The target is the cellobiose-specific PTS system IIA component from Secundilactobacillus: MTDDEQHVAMQLILAAGDVKKLAFEGIDLAKKGDIQAAKANFTAAQKRLGEGHQAQSDYIRDHVDSDDGPSLLMVHAQDHLSMAMTTIELGRELVEVYAQMAKQKYL

The starting design is a 77-residue minibinder: SKLSKKEKKKREERKKLYTEFYKEFRKEAEKEKEQFYNSLPEDMENKEELKKLIEKYFDEFLKQLEEKLEEFLKKLQ

This is the structural model for those sequences.
């Protein structure tokens, strides 16, 4: 495993952690009735996820002449990003549930 | 043929590392699943339906992860 691969793997893990934090902060905002702020948090979470994907894509481009498969650490880091995608998907559903509840309260 | 002592030790360390990664990641996924459950509205009418969706997402994710673990362990045999 190269120093570049280890660095990128850590960037992916950190990005996934940031996505999770933003997502659950967004859910808390939705619980408090601030649906606009909740949606802004998920926009930020999506952007952070995209930065993780970009770092991964840049690594692959810079190592296209390698016949080696990804290291175990890189596979683990990619799994964290995949879970972060699930976190965003489920979190957005919860924000929508709270948004619908807010509409019903006024009707 | 015979793998060197260094190569056998390196292979066993990789098996242990990935197994430990999987175990810790599974614990993290279970914690996040519980965090989603605790985030559901208290008086939600379709609460059980949404719990099933959460369970399905995490179960499918963990199944894929377990299959990747098995494939990596086969490569190290």
């Amino acid at each position: 495993m190269t120093d570049d691969e280890q660095h990128v793997a850590m960037q992916l893990i950190l990005a996934a952690g940031d996505v999770k934090k933003l997502a659950f902060e967004g859910i808390d905002l939705a619980k408090k009735g601030d649906i606009q702020a909740a949606k802004a948090n998920f926009t930020a979470a999506q952007k952070r996820l995209g930065e993780g994907h970009q770092a991964q894509s840049d690594y692959i481009r810079d190592h296209v002449d390698s016949d080696d498969g990804p290291s175990l650490l890189m596979v683990h880091a990619q799994d964290h990003l995949s879970m972060a995608m699930t976190t965003i998907e489920l979190g957005r559903e919860l924000v929508e549930v709270y948004a619908q509840m807010a509409k019903q309260k006024y009707l | 043929s015979k793998l060197s002592k260094k190569e056998k030790k390196k292979r066993e360390e990789r098996k242990k590392l990935y197994t430990e990664f999987y175990k810790e990641f599974r614990k993290e996924a279970e914690k996040e699943k519980e965090q989603f459950y605790n985030s559901l509205p208290e008086d939600m009418e379709n609460k059980e339906e949404l719990k099933k969706l959460i369970e399905k997402y995490f179960d499918e994710f963990l199944k894929q992860l377990e299959e990747k673990l098995e494939e990596f362990l086969k490569k190290l045999q």

The site is a helical surface of the target, with L72 at one end, M83 in the middle, and F24, L90 and Y98 toward the other end. Charged K20, D79 and E89 sit among them. The binder covers this surface with two helices and their connecting loop.

All structures and binding effects here are computed and would need confirming by experiment. Each step makes replacements in the best binder so far, called the reference.

## Step 1: Q35E/L50N/F58L

Q35 in helix 1 rests on target F24. In helix 2, L50 grazes target L94 and V97, and F58 meets target L90. The combination appears highly detrimental to predicted binding. No reliable pose emerges, possibly because helix 2 gives up hydrophobic surface.

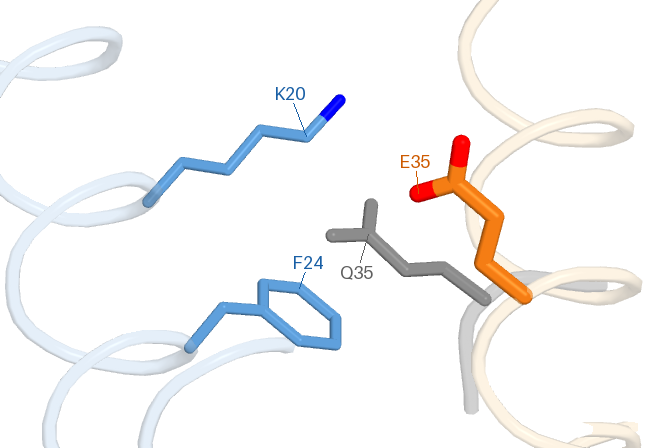
Q35E laid onto the earlier pose, with the old side chain gray, the new one orange, and target K20 and F24 blue. Here and below, any dashes link polar atoms that lie close in one sampled model; the text follows the consensus of the predictions, so the two can differ.

## Step 2: Y57K

Y57 in helix 2 lies against target T86, E89 and L90. Per the model, Y57K probably boosts affinity, and it becomes the reference. Lysine still touches E89 and L90 and adds a salt bridge to E89, the likely source of the gain.

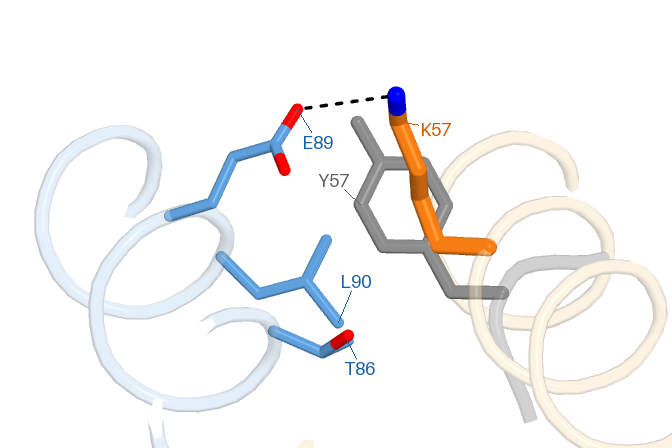
Y57K with target T86, E89 and L90.

## Step 3: F21I/E32R/F61K

In helix 1, F21 touches target L72 and H76, while E32 meets target K20 and F24 and hydrogen-bonds to T87. F61 in helix 2 covers target S82 and M83. What this variant does to modelled binding is reduce it. R32 loses the hydrogen bond and brings positive charge near K20, while K61 hydrogen-bonds to S82 but leaves M83. Either could hurt, as could losing the F21 ring.

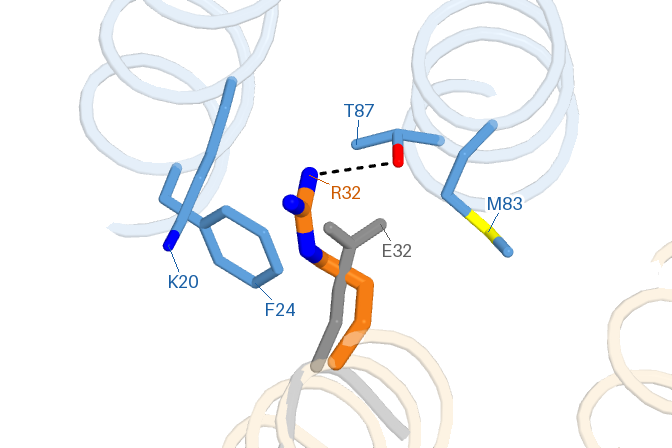
E32R with target K20, F24, M83 and T87.

## Step 4: L17F/F21W/F61Y

L17 in helix 1 touches target L72, F21 meets target L72 and H76, and F61 covers target S82 and M83. Enlarging all three disfavors predicted binding. Those contacts survive, W21 adds target L73, and Y61 hydrogen-bonds to the backbone of target D79, so the contacts offer no clear explanation.

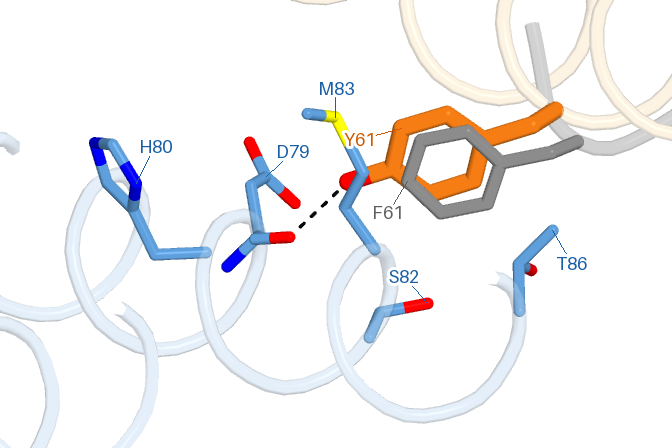
F61Y with target D79, S82 and M83.

## Step 5: A29I/F36A/F61N

In helix 1, A29 skims target M83, and F36 nestles among target F24, I27, T87, L90 and G91. F61 sits on target S82 and M83. Computed affinity stands far below the reference's. The binder finds no dependable pose, plausibly because two aromatic anchors disappear together.

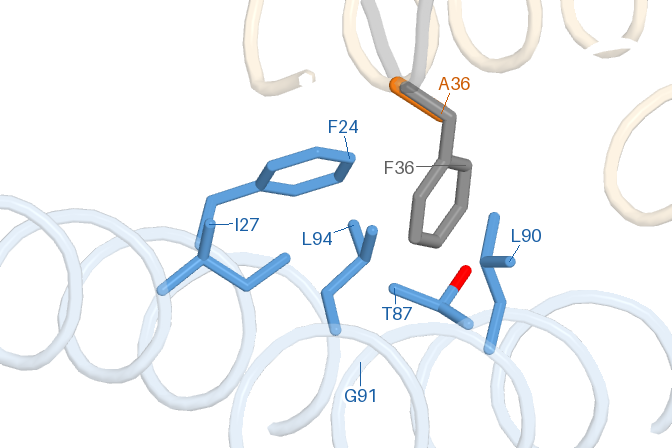
F36A with target F24, I27, T87 and L90.

## Step 6: R14E

R14, early in helix 1, has no steady target contact in the reference. R14E appears inconsequential for predicted binding and is not kept. The glutamate reaches target L72 but forms no salt bridge, suggesting that charge matters little here.

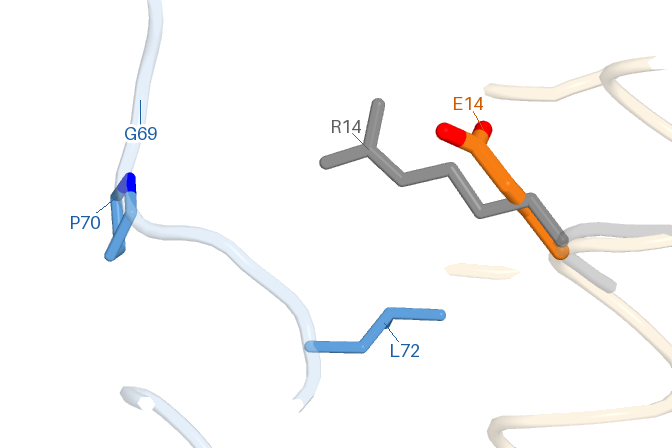
R14E with target G69, P70 and L72.

## Step 7: Q35E

Binder Q35 leans on target F24. Per the model, Q35E probably leaves affinity unchanged, so the reference stays. E35 keeps F24 and gains a salt bridge to target K20, perhaps only repaying the cost of shedding water. The loss in step 1 therefore more likely involves L50N, F58L or both.

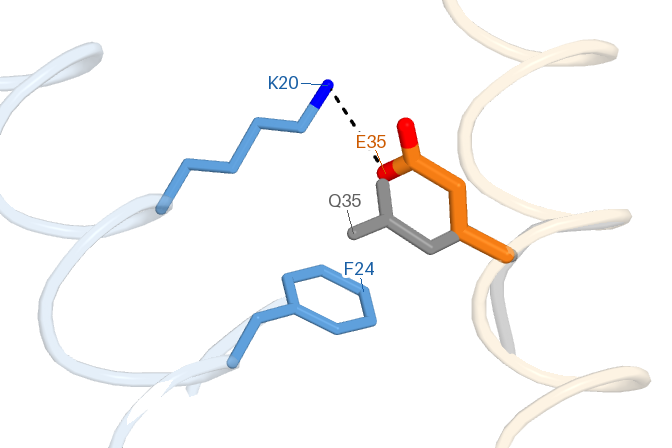
Q35E with target K20 and F24.

## Step 8: R14E/Y18A/K52A

Y18 in helix 1 touches target L72 and V75, while R14 and helix 2's K52 lack stable target contacts. The variant's computed effect on binding is to improve it, making this the reference. E14 and A18 both touch L72, and binder F21 gains target L73. A smaller residue at 18 may let the helix settle better, though neither alanine is tested alone.

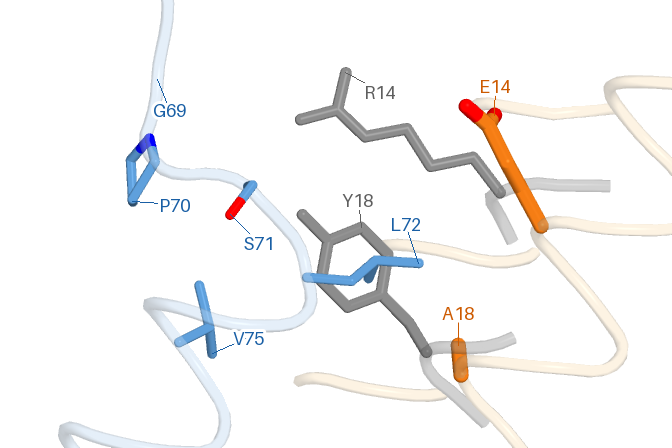
Y18A and R14E with target L72 and V75.

## Step 9: F25Y/F36Y/L50I

F25 in helix 1 spans target H76, D79, H80 and M83. F36 fills the patch around target F24 and L90, and L50 touches target L94. These replacements strongly disfavor modelled binding, leaving no convincing pose. Burying a hydroxyl at 36 or 25 could be costly, but the three effects cannot be separated.

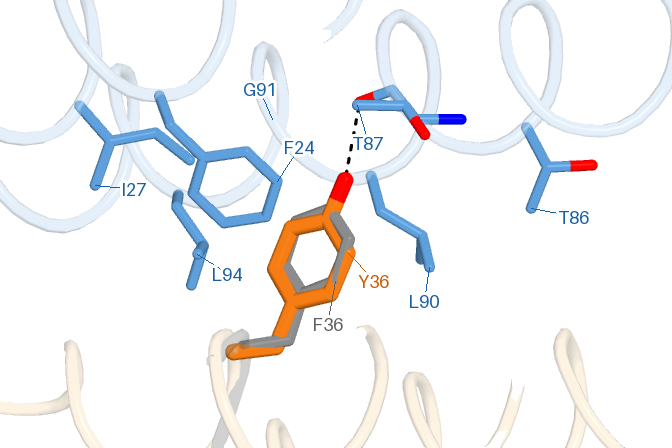
F36Y with target F24, I27, T87, L90 and G91.

## Step 10: F25V

Binder F25 lies across target H76, D79, H80 and M83. Predicted affinity after F25V stands above the reference's, and the replacement is carried forward. Valine retains only H80, while binder F58 gains target T86. A bulky ring may fit this largely polar patch poorly, despite touching more of it.

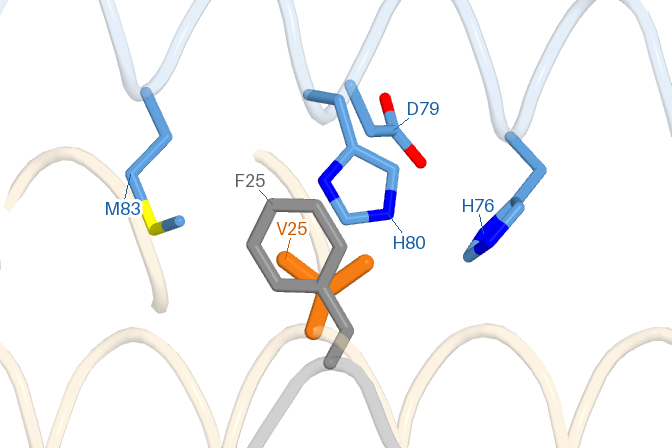
F25V with target H76, D79, H80 and M83.

## Step 11: E24Y/M44H/L65R

E24 in helix 1 brushes target H76, M44 in the loop touches target V97, and L65 in helix 2 meets target D79. The trio appears inconsequential for computed binding and is dropped. Y24 lies on target H76 and H80, H44 adds target M101, and R65 forms a salt bridge with D79. Binder V25 loses H80, so gains and losses may cancel.

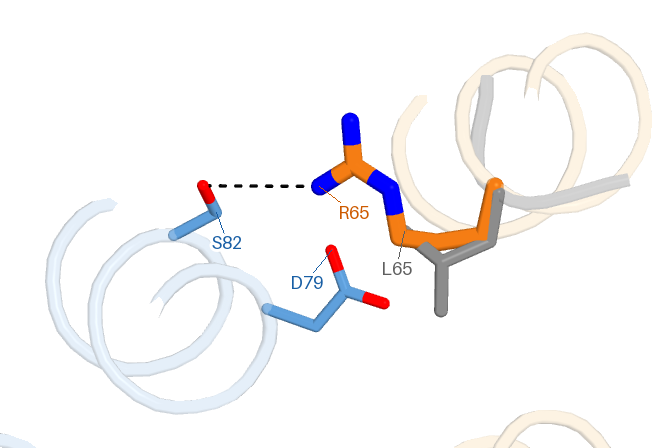
L65R with target D79 and S82.

## Step 12: S39Y

S39, at the end of helix 1, makes a backbone hydrogen bond to target Y98. The model suggests S39Y does not alter affinity, so serine stays. Tyrosine preserves that bond, reaches target F24, I27 and K31, and hydrogen-bonds to target D28. Why these additions bring no benefit is unclear.

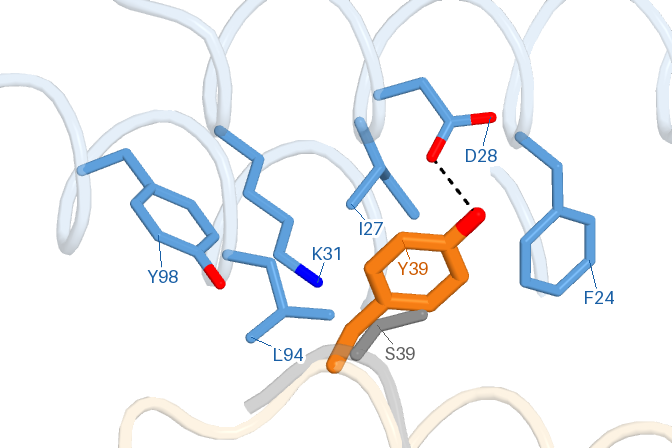
S39Y with target F24, I27, D28, K31 and Y98.

## Step 13: L17F/K57D/F58M

Binder L17 touches target L72, K57 pairs with target E89, and F58 rests on target T86 and L90. What the variant does to predicted binding is weaken it. D57 puts negative charge beside E89, probably turning attraction into repulsion. F17 only grazes L72 and M58 loses T86, which may also contribute.

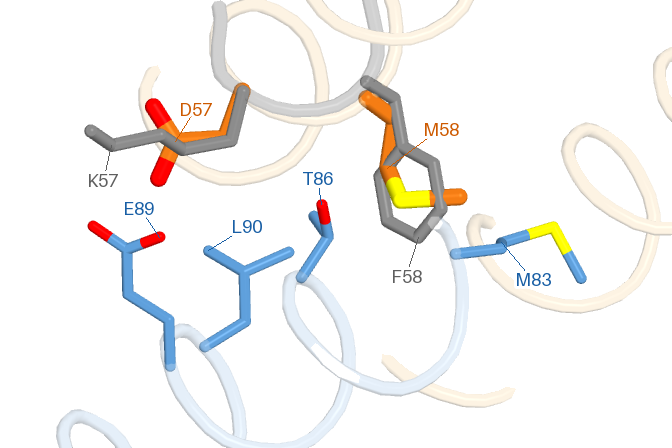
K57D and F58M with target T86, E89 and L90.

## Step 14: P41W

P41 in the loop sits against target V97, Y98 and M101. P41W has a neutral influence on modelled binding and is not retained. Tryptophan exchanges V97 for target K31, apparently an even trade.

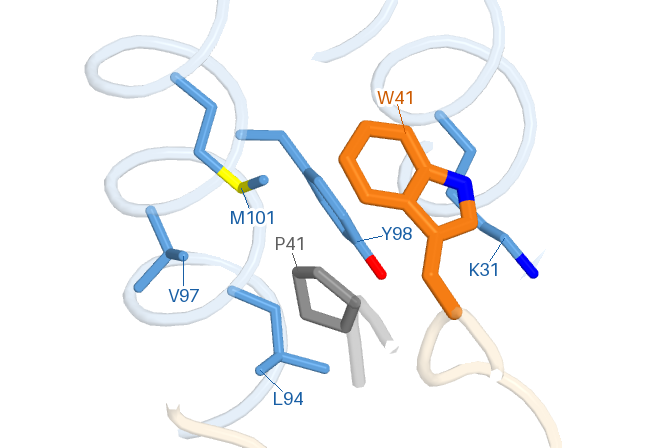
P41W with target K31, V97, Y98 and M101.

## Step 15: K68V

K68 in helix 2 forms a salt bridge with target D79. Expected affinity after K68V stands level with that of the reference, which stays. Valine only skims target V75 and D79, while binder F72 gains V75. The bridge seems dispensable, or the new packing offsets its loss.

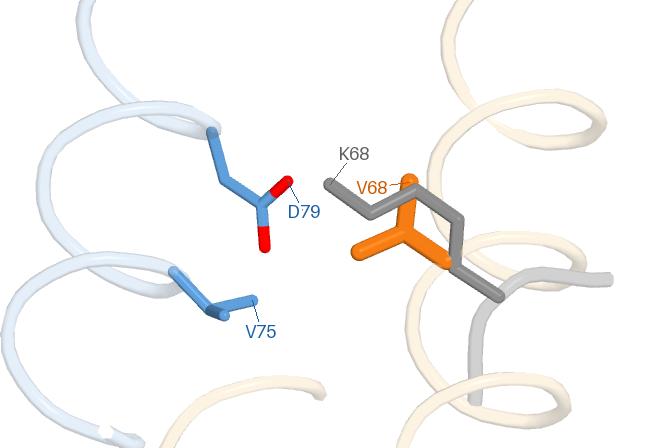
K68V with target V75 and D79.

## Step 16: P41I

The loop's P41 contacts target V97, Y98 and M101. P41I appears to make little difference to predicted binding, and proline stays. Isoleucine holds only Y98, but binder M44 gains Y98 and binder L50 gains V97, which may compensate.

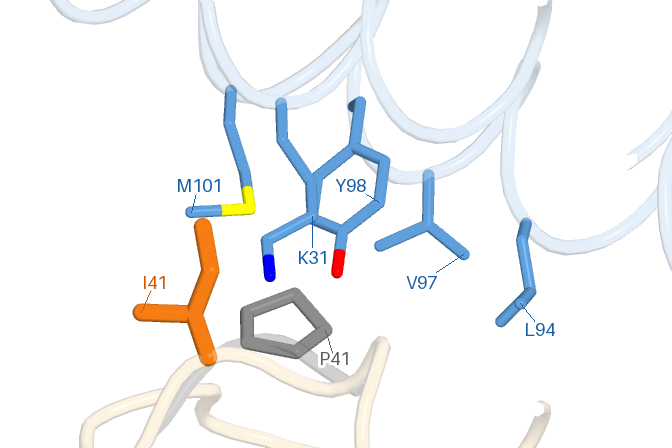
P41I with target V97, Y98 and M101.

## Step 17: F21V

F21 in helix 1 presses on target L72, L73 and H76. Per the model, F21V probably lowers affinity. Valine loses L73, and binder V25 loses target H80, suggesting that the ring helps seat this stretch of helix.

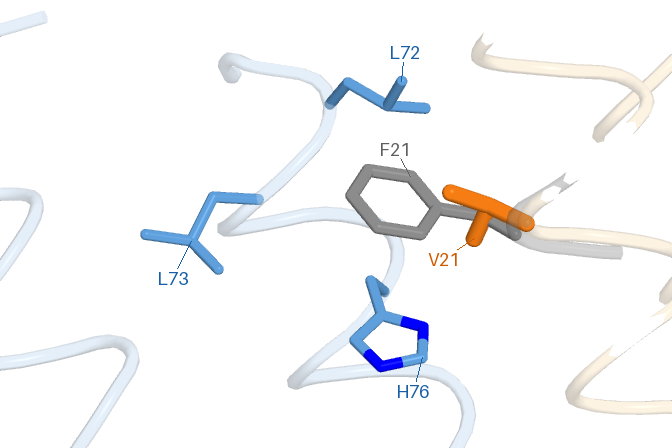
F21V with target L72, L73 and H76.

## What this target wants

The best design comes from step 10, carries R14E/Y18A/F25V/K52A/Y57K, and is predicted to bind far better than the start: SKLSKKEKKKREEEKKLATEFYKEVRKEAEKEKEQFYNSLPEDMENKEELKALIEKKFDEFLKQLEEKLEEFLKKLQ

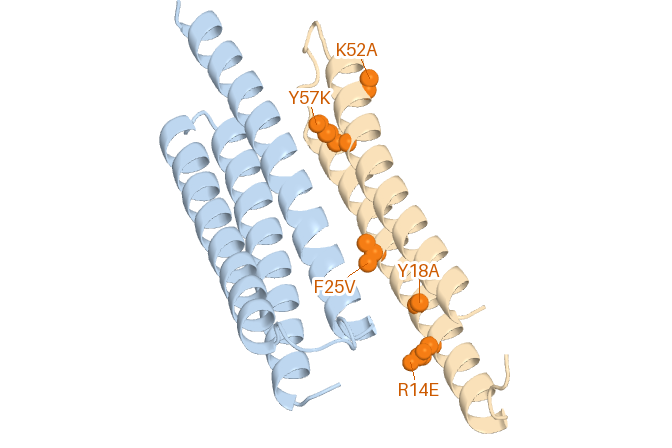
The final complex, with the target pale blue, the binder pale orange, and side chains that differ from the start as orange spheres.

The predictions favor a row of binder phenylalanines: F21 on target L72, L73 and H76, F36 between target F24 and L90, F58 on target T86 and L90, and F61 on target S82 and M83. Only F21 is tested alone, so the case for the others rests on combined replacements.

Around them, the predictions favor lysine at binder position 57 facing target E89, a compact valine at 25, and possibly a small residue at 18. Binder positions 14, 35, 39, 41 and 68 tolerate the single replacements tried, with no computed gain even where contacts are added.

They argue against shrinking binder F21 and, less directly, against removing the other rings, adding hydroxyls to F36 or F61, or placing like charges beside target K20 and E89.